# Antibody mutations against a Snodgrassella immunity protein

The target is an immunity protein 35 domain-containing protein from Snodgrassella.

Target sequence: MIKFTEALKLARNHISKMNISCEIVHIERFSEGWYFCYQSRNYLDTGNFSDILAGNAPIIVDKDTGVVINTVSAYPIE

Starting antibody Fv, with VH and VL each numbered sequentially: VH: EVQLVESGGVLVKPGGSLKLSCAASGFTFSKYEMSWVRQTPEKRLEWVATIEEDGSEKYYTDDVKGRFTVSRDNARNNLFLQMSHLRSEDTGIYYCSRVDEFDTIEFWGRGTTLTVSS VL: DIQMTQSPTSLSVSVGETVTITCRISENIGFNLAWYQQKEGKSPQLLVYAANKLEDGVPSRFSGSGSGTQYSLKINSLQSEDFGNYYCQHSDDDSATFGGGTKVEIK

Predicted structure:
Amino acid sequence: MIKFTEALKLARNHISKMNISCEIVHIERFSEGWYFCYQSRNYLDTGNFSDILAGNAPIIVDKDTGVVINTVSAYPIE
Amino acid sequence: EVQLVESGGVLVKPGGSLKLSCAASGFTFSKYEMSWVRQTPEKRLEWVATIEEDGSEKYYTDDVKGRFTVSRDNARNNLFLQMSHLRSEDTGIYYCSRVDEFDTIEFWGRGTTLTVSS
Amino acid sequence: DIQMTQSPTSLSVSVGETVTITCRISENIGFNLAWYQQKEGKSPQLLVYAANKLEDGVPSRFSGSGSGTQYSLKINSLQSEDFGNYYCQHSDDDSATFGGGTKVEIK
Repeated sequence: MIKFTEALKLARNHISKMNISCEIVHIERFSEGWYFCYQSRNYLDTGNFSDILAGNAPIIVDKDTGVVINTVSAYPIE
Repeated sequence: EVQLVESGGVLVKPGGSLKLSCAASGFTFSKYEMSWVRQTPEKRLEWVATIEEDGSEKYYTDDVKGRFTVSRDNARNNLFLQMSHLRSEDTGIYYCSRVDEFDTIEFWGRGTTLTVSS
Repeated sequence: DIQMTQSPTSLSVSVGETVTITCRISENIGFNLAWYQQKEGKSPQLLVYAANKLEDGVPSRFSGSGSGTQYSLKINSLQSEDFGNYYCQHSDDDSATFGGGTKVEIK
């Protein structure tokens, strides 16, 4: 089983490759792993709604494999 | 009814040695990472050591490396801290701590007080 | 080498006031952040984990927020039982760091 700190590092690494600078703003644990919700750093710093991300899929890290998935439709949600 | 009960804290002279114990109950001990955290007389909290569920990995704050050893007995639900070369700055309340899946301390023991003084 | 700066060091407040305590982390790896409460003569107790998740049994007047390098604990409508010390904590794979603490005194 992957430790939470490892899952967080994997999610942050995925975010670092995005075209827009982003930060994690929420984390949820579920039966298959973790969701990592993120938002643009510009929105977080300025509050300007033109910078807000909407409809972006959370980053999922599988608890057993560490595989990073960028869509919730790949897992049944309890 | 998670319970963590520390013992072994006493007055010790500088340079001395001491072993702290923690008896755990109310949960499956072998499934949880465990930590020692101390609180100084000035009320600061300092992480001391962490040991993984099976004892395979141990981590220490720099101040105690080479002087302290954390260990566990999963058959008897005990956590230990073997301390040597004690210094006055090691004085404090030592807490046995259960680490959760978010690497935070969900449960803290009652604490045992170590005083290192001449 | 993570440094944590917790502020204020102390504050004196009346029942019903809103309190905000801030924790700043030297590097942007801080979403693994917890808040603890310690009442006089007692062991610390977990309030908030993963920056903004409330531990079971903690009153809803407590909340955590923040991202990046700055995080806050907020106490809405402070009650007399909220007197005590508050600490933030960041954890990594092989280490943990506590903030210096904030003493909350009831005026």

Every structure and verdict here reflects a computer model's view of the interface, and none was measured in a laboratory.

## CDR-H1, CDR-H2 and CDR-L1

Q: Is predicted binding gained or reduced with VH Lys31Asp?

A: Neither; it is about the same. Neither side chain makes a lasting contact with the target from this CDR-H1 position, which probably explains why reversing the charge matters so little. The starting design remains the parent sequence, the best so far, from which each variant is made and against which it is judged.

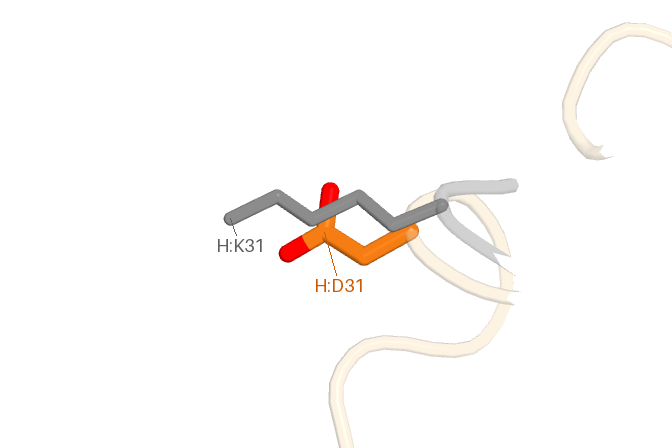
VH Lys31Asp, with the old side chain in gray and the new in orange; target residues, blue in these close-ups, are too distant to appear. The close-ups each come from a single predicted structure, whose polar contacts are dashed; only those that persist from model to model count as bonds in the text.

Q: Is modelled binding to the target diminished in the VL Gly30Asp variant?

A: Yes, greatly diminished. Gly30, in CDR-L1, has no stable target contact to lose, and the aspartate variant cannot be placed reliably on the target. The contacts leave this drop unexplained, and the parent sequence keeps its glycine.

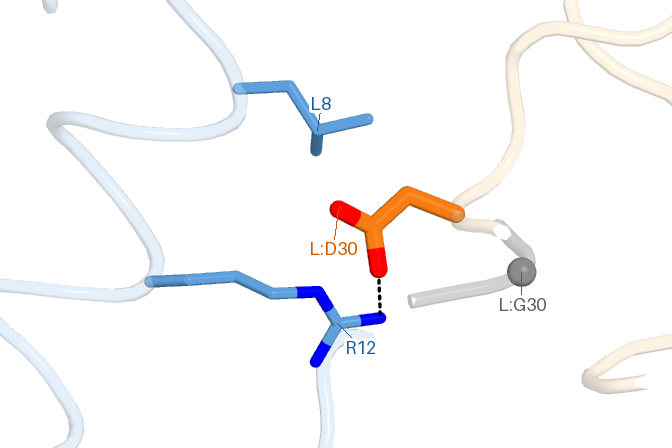
VL Gly30Asp beside target Leu8 and Arg12.

Q: Label the VH Glu52Lys variant as gain, loss, or neutral with respect to predicted binding.

A: Loss. Glu52, in CDR-H2, only grazes target Lys3, and with lysine the binding arrangement becomes uncertain. A plausible reading is that a positive charge is unwelcome so near another lysine, even where direct contact is slight. Glu52 stays.

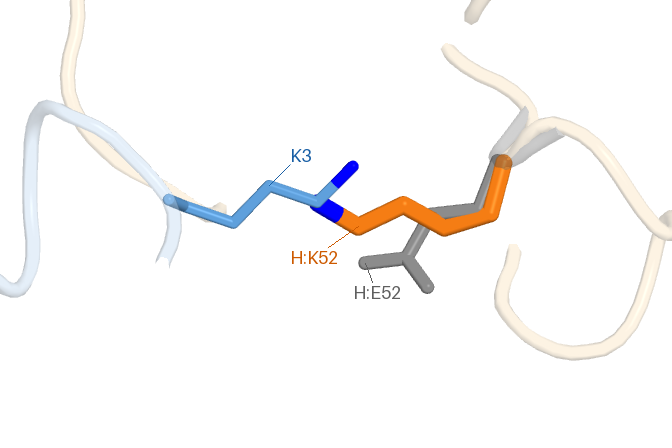
VH Glu52Lys near target Lys3, with the variant overlaid on the earlier design's pose.

Q: Is the VL Ile29Val variant worth synthesizing if my goal is tighter binding?

A: Probably not; predicted binding looks unchanged. Isoleucine and valine both just brush target Arg12 from CDR-L1, so trimming one carbon seems to remove nothing the interface uses. The parent sequence is retained.

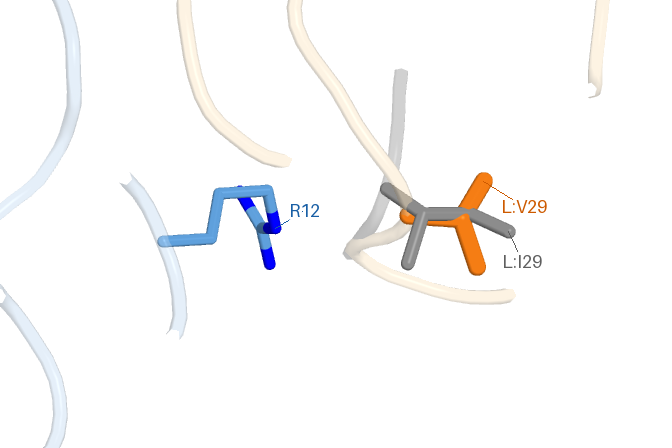
VL Ile29Val next to target Arg12.

Q: Could VL Phe31Trp give the binder a tighter hold on the target?

A: No, a looser hold is predicted. Phe31, in CDR-L1, lies against a target strand, along Ile24, Val25, His26 and Ile27. With tryptophan, the model finds no dependable fit. The larger double ring may need more room than this surface offers, and the mutation is dropped.

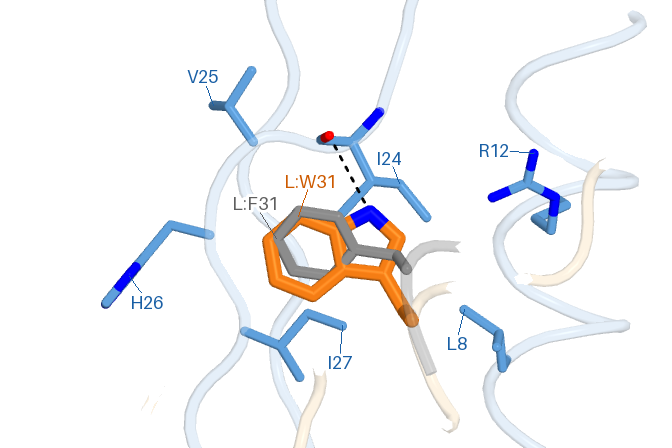
VL Phe31Trp with target Leu8, Arg12 and the stretch from Ile24 to Ile27.

## Around target Phe4, Glu23 and Lys3

Q: Could you say whether VH Phe102Asn is a favorable change for binding the target?

A: No, it is predicted to be strongly unfavorable. Phe102, in CDR-H3, rests against target Phe4 and Arg29, and a flat aromatic ring suits both a second ring and an arginine side chain. The asparagine variant has no trustworthy bound structure, probably because a small polar amide cannot cover the same surface. Phe102 is kept.

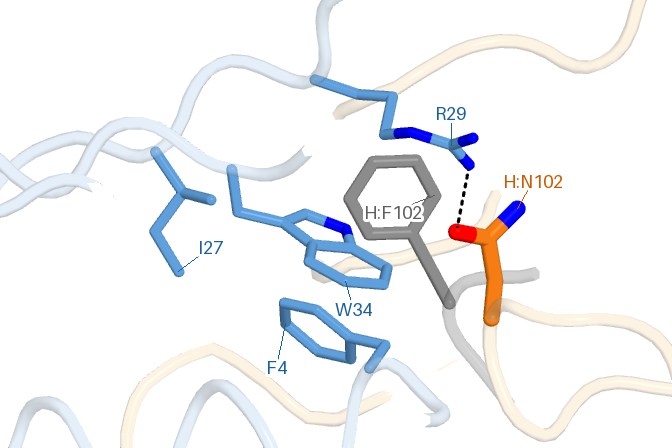
VH Phe102Asn among target Phe4, Ile27, Arg29 and Trp34.

Q: Is predicted binding gained or reduced with VL Asn28Asp?

A: Reduced. Asn28, in CDR-L1, hydrogen-bonds to target Glu23 and, through its backbone, to target Arg12. Aspartate has a similar shape, but it lacks the amide hydrogen-bond donor and would bring a negative charge toward Glu23. That may be why the variant's placement is unreliable. The parent sequence stands.

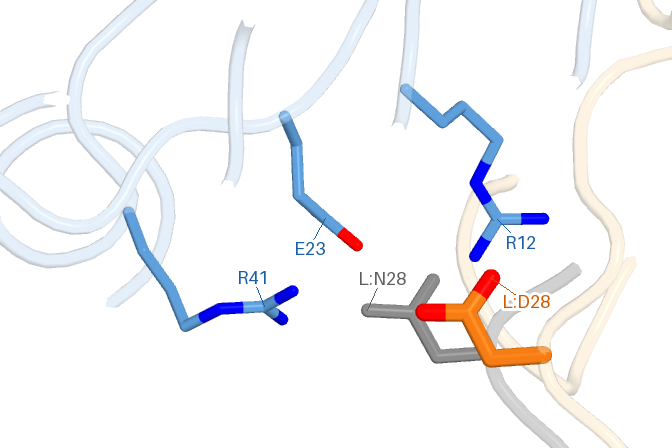
VL Asn28Asp with target Arg12, Glu23 and Arg41.

Q: Is modelled binding to the target diminished in the VH Glu33Tyr variant?

A: Yes, diminished. Glu33, in CDR-H1, forms a salt bridge with target Lys3. Tyrosine cannot keep that charge pairing, and the model is too unsure of the complex to show any replacement. The loss may reflect a contact given up without compensation, and Glu33 remains.

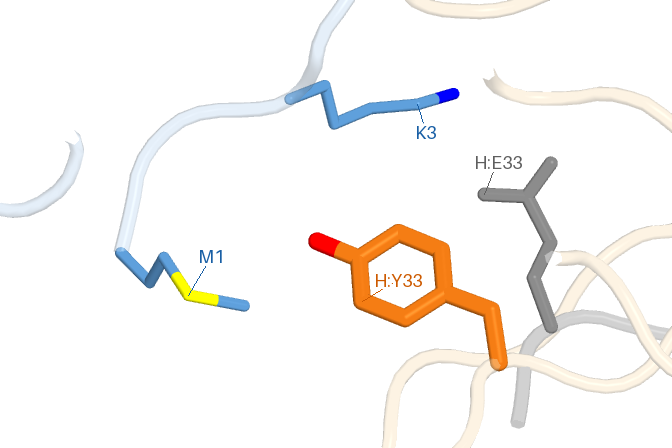
VH Glu33Tyr beside target Met1 and Lys3.

Q: Label the VH Phe102Asp variant as gain, loss, or neutral with respect to predicted binding.

A: Loss, and a large one. Aspartate could in principle pair with target Arg29, but no convincing complex emerges. Together with the asparagine result, this suggests that the ring's broad contact with target Phe4 and Arg29 is worth more than a small polar group can supply. The mutation is discarded.

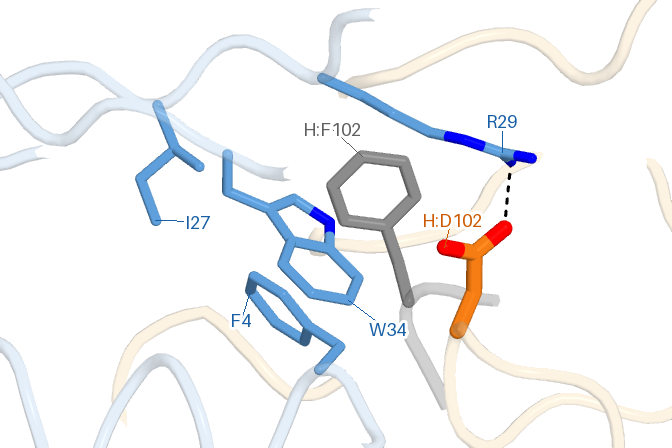
VH Phe102Asp among target Phe4, Ile27, Arg29 and Trp34.

## Across the VH and VL contacts

Q: Is the VH Glu101Gln + VL Phe31Tyr + VL Asp93Glu variant worth synthesizing if my goal is tighter binding?

A: No, it is predicted to bind far worse. In the parent sequence, VH Glu101 in CDR-H3 lies against target Arg29 and forms a salt bridge with it, while VL Phe31 covers the Ile24 to Ile27 strand. VL Asp93, in CDR-L3, hydrogen-bonds to target Thr5 and pairs with target Lys9.

The mutations respectively remove a charge, add a hydroxyl and lengthen an acid. With no reliable structure and three changes at once, the blame cannot be assigned. None is carried forward.

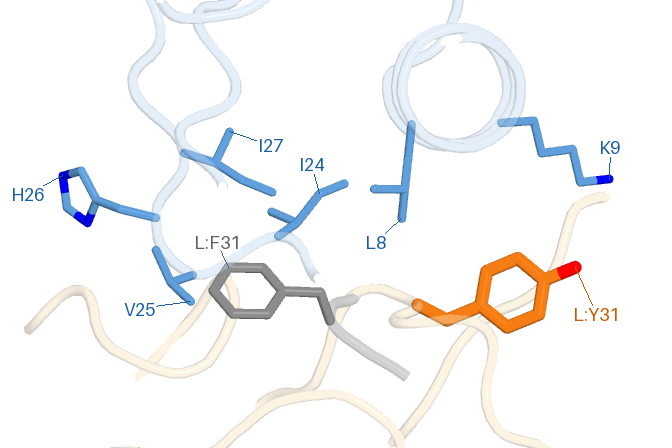
VL Phe31Tyr with target Leu8, Lys9 and Ile24 to Ile27, the variant superimposed on the earlier design's pose.

Q: Could VH Glu101Asp + VL Gly30Asp + VL Asp93Ile give the binder a tighter hold on the target?

A: Yes, a tighter hold is predicted. The shorter VH Asp101 keeps the contact and salt bridge with target Arg29 and adds a hydrogen bond from its backbone to target Trp34. VL Asp30 meets target Leu8 and Arg12 and forms a salt bridge with the arginine, although it sits close to the like charge of target Glu23. VL Ile93 trades the aspartate's polar bonds for close contact with target Thr5, Glu6 and Lys9, whose carbon atoms can accommodate a nonpolar neighbor.

Nearby, VH Phe102 now reaches target Trp34. VH Asp103 gains contact with target Lys3 and a hydrogen bond to the backbone of target Phe4, but no longer rests against Thr5. VL Asn28 loses both its hydrogen bonds.

No single mutation can take the credit. Since VL Gly30Asp alone is strongly harmful in the model, its effect appears to depend on the accompanying changes. All three enter the parent sequence.

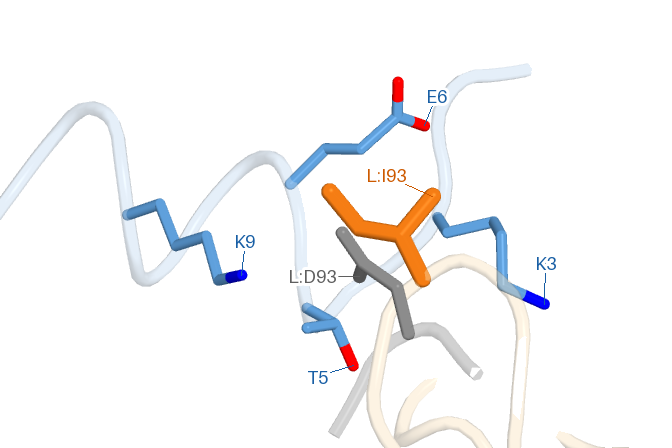
VL Asp93Ile with target Lys3, Thr5, Glu6 and Lys9.

Q: Could you say whether VH Phe102Ile + VL Asn32Gln + VL Lys53His is a favorable change for binding the target?

A: No, the prediction is strongly unfavorable. VH Phe102 sits against target Phe4, Arg29 and Trp34. VL Asn32, in CDR-L1, contacts target Phe4 and hydrogen-bonds to Thr5. VL Lys53, in CDR-L2, bonds to the backbone of target Ile27 and forms a salt bridge with Glu28.

The variant removes the ring, lengthens the amide and substitutes a shorter, mostly neutral side chain for the lysine. Any of these could explain why the model cannot settle on a complex. The parent sequence is unchanged.

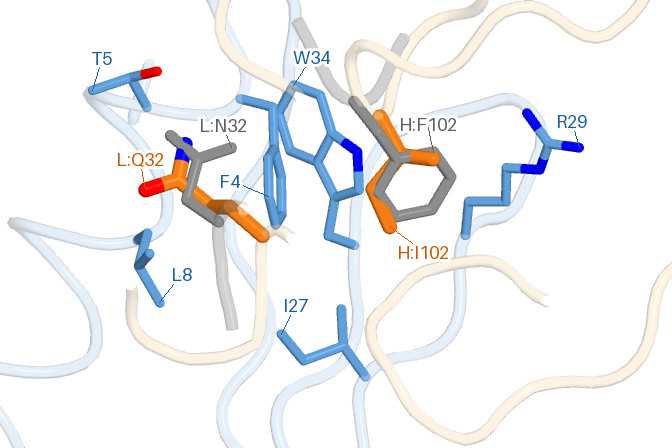
VH Phe102Ile and VL Asn32Gln with target Phe4, Thr5, Leu8, Ile27, Arg29 and Trp34.

## CDR-H3 and CDR-L3

Q: Is predicted binding gained or reduced with VH Val99Ile?

A: Neither; it is essentially unchanged. Although the position belongs to CDR-H3, neither residue engages the target consistently, so the extra carbon apparently has little to act on. Val99 stays.

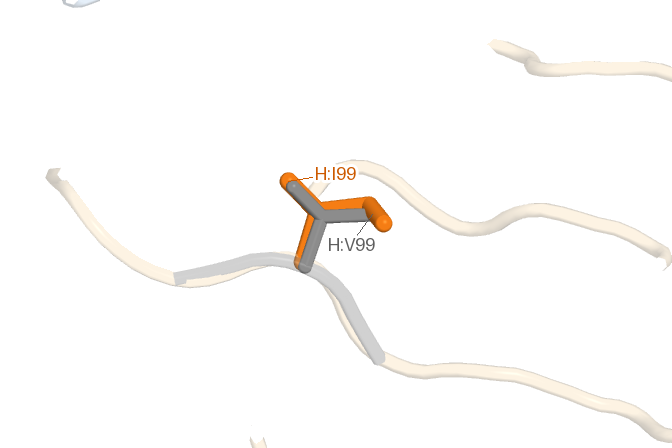
VH Val99Ile, with no target residue near enough to be shown.

Q: Is modelled binding to the target diminished in the VL Ala96Ile variant?

A: No; it is enhanced. Neither alanine nor isoleucine at this CDR-L3 position holds a contact with the target, so the contacts do not explain the gain. The larger side chain might support the loop or the pairing of VH with VL, but that is conjecture. Ile96 joins the parent sequence.

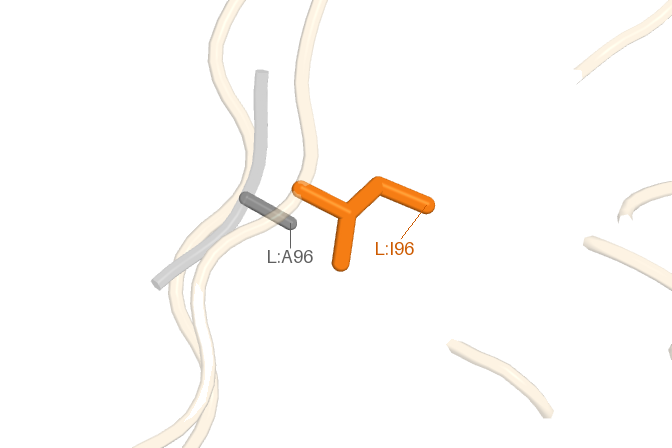
VL Ala96Ile, too far from the target for any of its residues to be drawn.

## The target's N-terminal region and neighboring strand

Q: Label the VH Glu33Trp variant as gain, loss, or neutral with respect to predicted binding.

A: Neutral. The salt bridge to target Lys3 disappears, but tryptophan lies against that lysine and hydrogen-bonds to the backbone of target Met1. VH Glu53 also gains a bond to the Met1 backbone, and the backbone of VL Asp92 gains one to Lys3. These contacts seem to offset the lost charge pair, as tyrosine in an earlier parent sequence apparently could not. With no clear gain, Glu33 is retained.

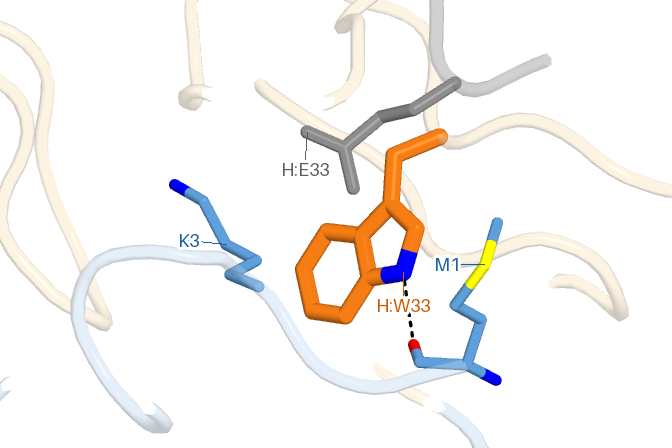
VH Glu33Trp beside target Met1 and Lys3.

Q: Is the VL Phe31Leu variant worth synthesizing if my goal is tighter binding?

A: Yes, likely worth it, since predicted binding improves. In the current parent sequence, Phe31 touches target Ile24, Val25 and Ile27; leucine reaches all three and His26 as well. Elsewhere, VH Asp103 gains a salt bridge with target Lys3. VL Asp30 no longer lies against target Arg12, though their salt bridge persists, and VL Lys53 loses its bond to the target Ile27 backbone.

Given the poorer showing of tryptophan, a compact, flexible nonpolar side chain seems to fit this strand better than a bulky ring. Leu31 is carried forward.

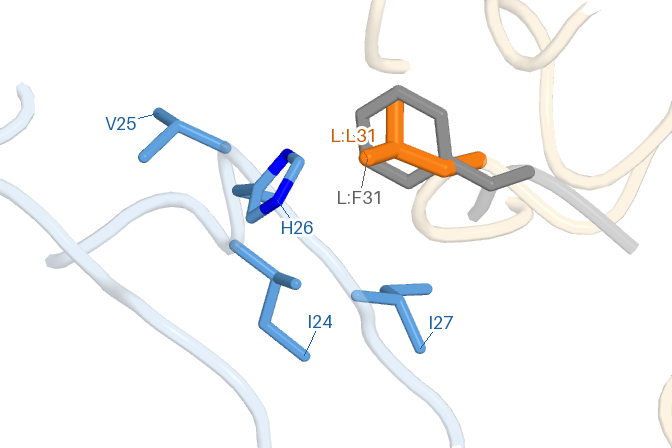
VL Phe31Leu along target Ile24, Val25, His26 and Ile27.

Q: Could VL Asn32Thr give the binder a tighter hold on the target?

A: No, a much looser hold is predicted. Threonine keeps the asparagine's contacts with target Phe4 and Leu8 but loses the hydrogen bond to target Thr5. Its shorter, branched side chain probably cannot put a polar group in the right place, which suggests that this bond matters considerably. Asn32 stays.

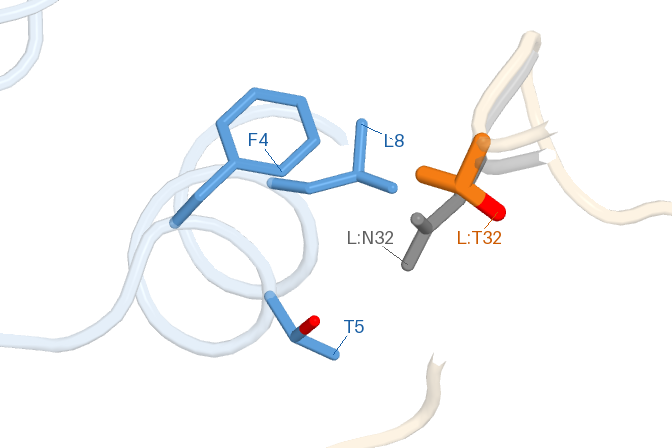
VL Asn32Thr with target Phe4, Thr5 and Leu8.

## The interface as a whole

The best design carries VH Glu101Asp + VL Gly30Asp + VL Phe31Leu + VL Asp93Ile + VL Ala96Ile. It is predicted to bind far better than the starting design, and its interface is modelled with confidence.

Final sequence: VH: EVQLVESGGVLVKPGGSLKLSCAASGFTFSKYEMSWVRQTPEKRLEWVATIEEDGSEKYYTDDVKGRFTVSRDNARNNLFLQMSHLRSEDTGIYYCSRVDDFDTIEFWGRGTTLTVSS VL: DIQMTQSPTSLSVSVGETVTITCRISENIDLNLAWYQQKEGKSPQLLVYAANKLEDGVPSRFSGSGSGTQYSLKINSLQSEDFGNYYCQHSDIDSITFGGGTKVEIK

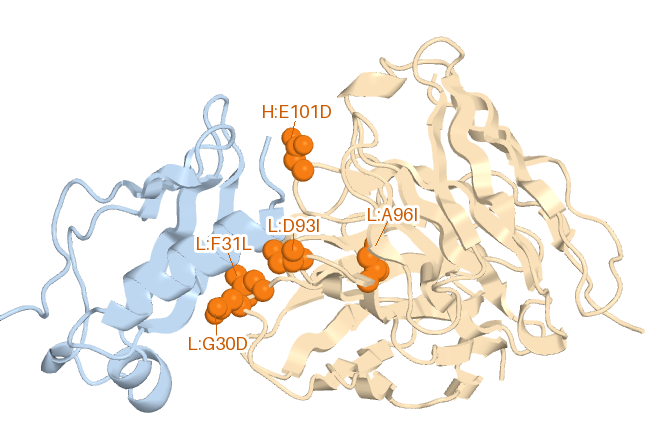
The whole final complex, with the target in pale blue, the binder in pale orange and side chains that differ from the start as orange spheres.

The predictions favor a nonpolar center: an aromatic ring at VH 102 against target Phe4, Arg29 and Trp34, and leucine at VL 31 along target Ile24 to Ile27. Beside these, they favor asparagine at VL 32, bonded to target Thr5, while VH Asp103 also bonds to Thr5 and to the backbone of Phe4.

Around that center, the favored design matches the target's charges. VH Glu33 and Asp103 pair with Lys3, VH Asp101 with Arg29, VL Asp92 with Lys9, and VL Lys53 with Glu28. Tryptophan is a tolerated alternative at VH 33. Aspartate at VL 30, facing Arg12, and isoleucine at VL 93 are supported only together and with VH Asp101. Isoleucine at VL 96 is favored without touching the target.

The predictions argue against small polar residues at VH 102, tryptophan at VL 31 and threonine at VL 32. In the starting design, they also disfavor lysine at VH 52, tyrosine at VH 33, and a lone change to aspartate at VL 28 or VL 30.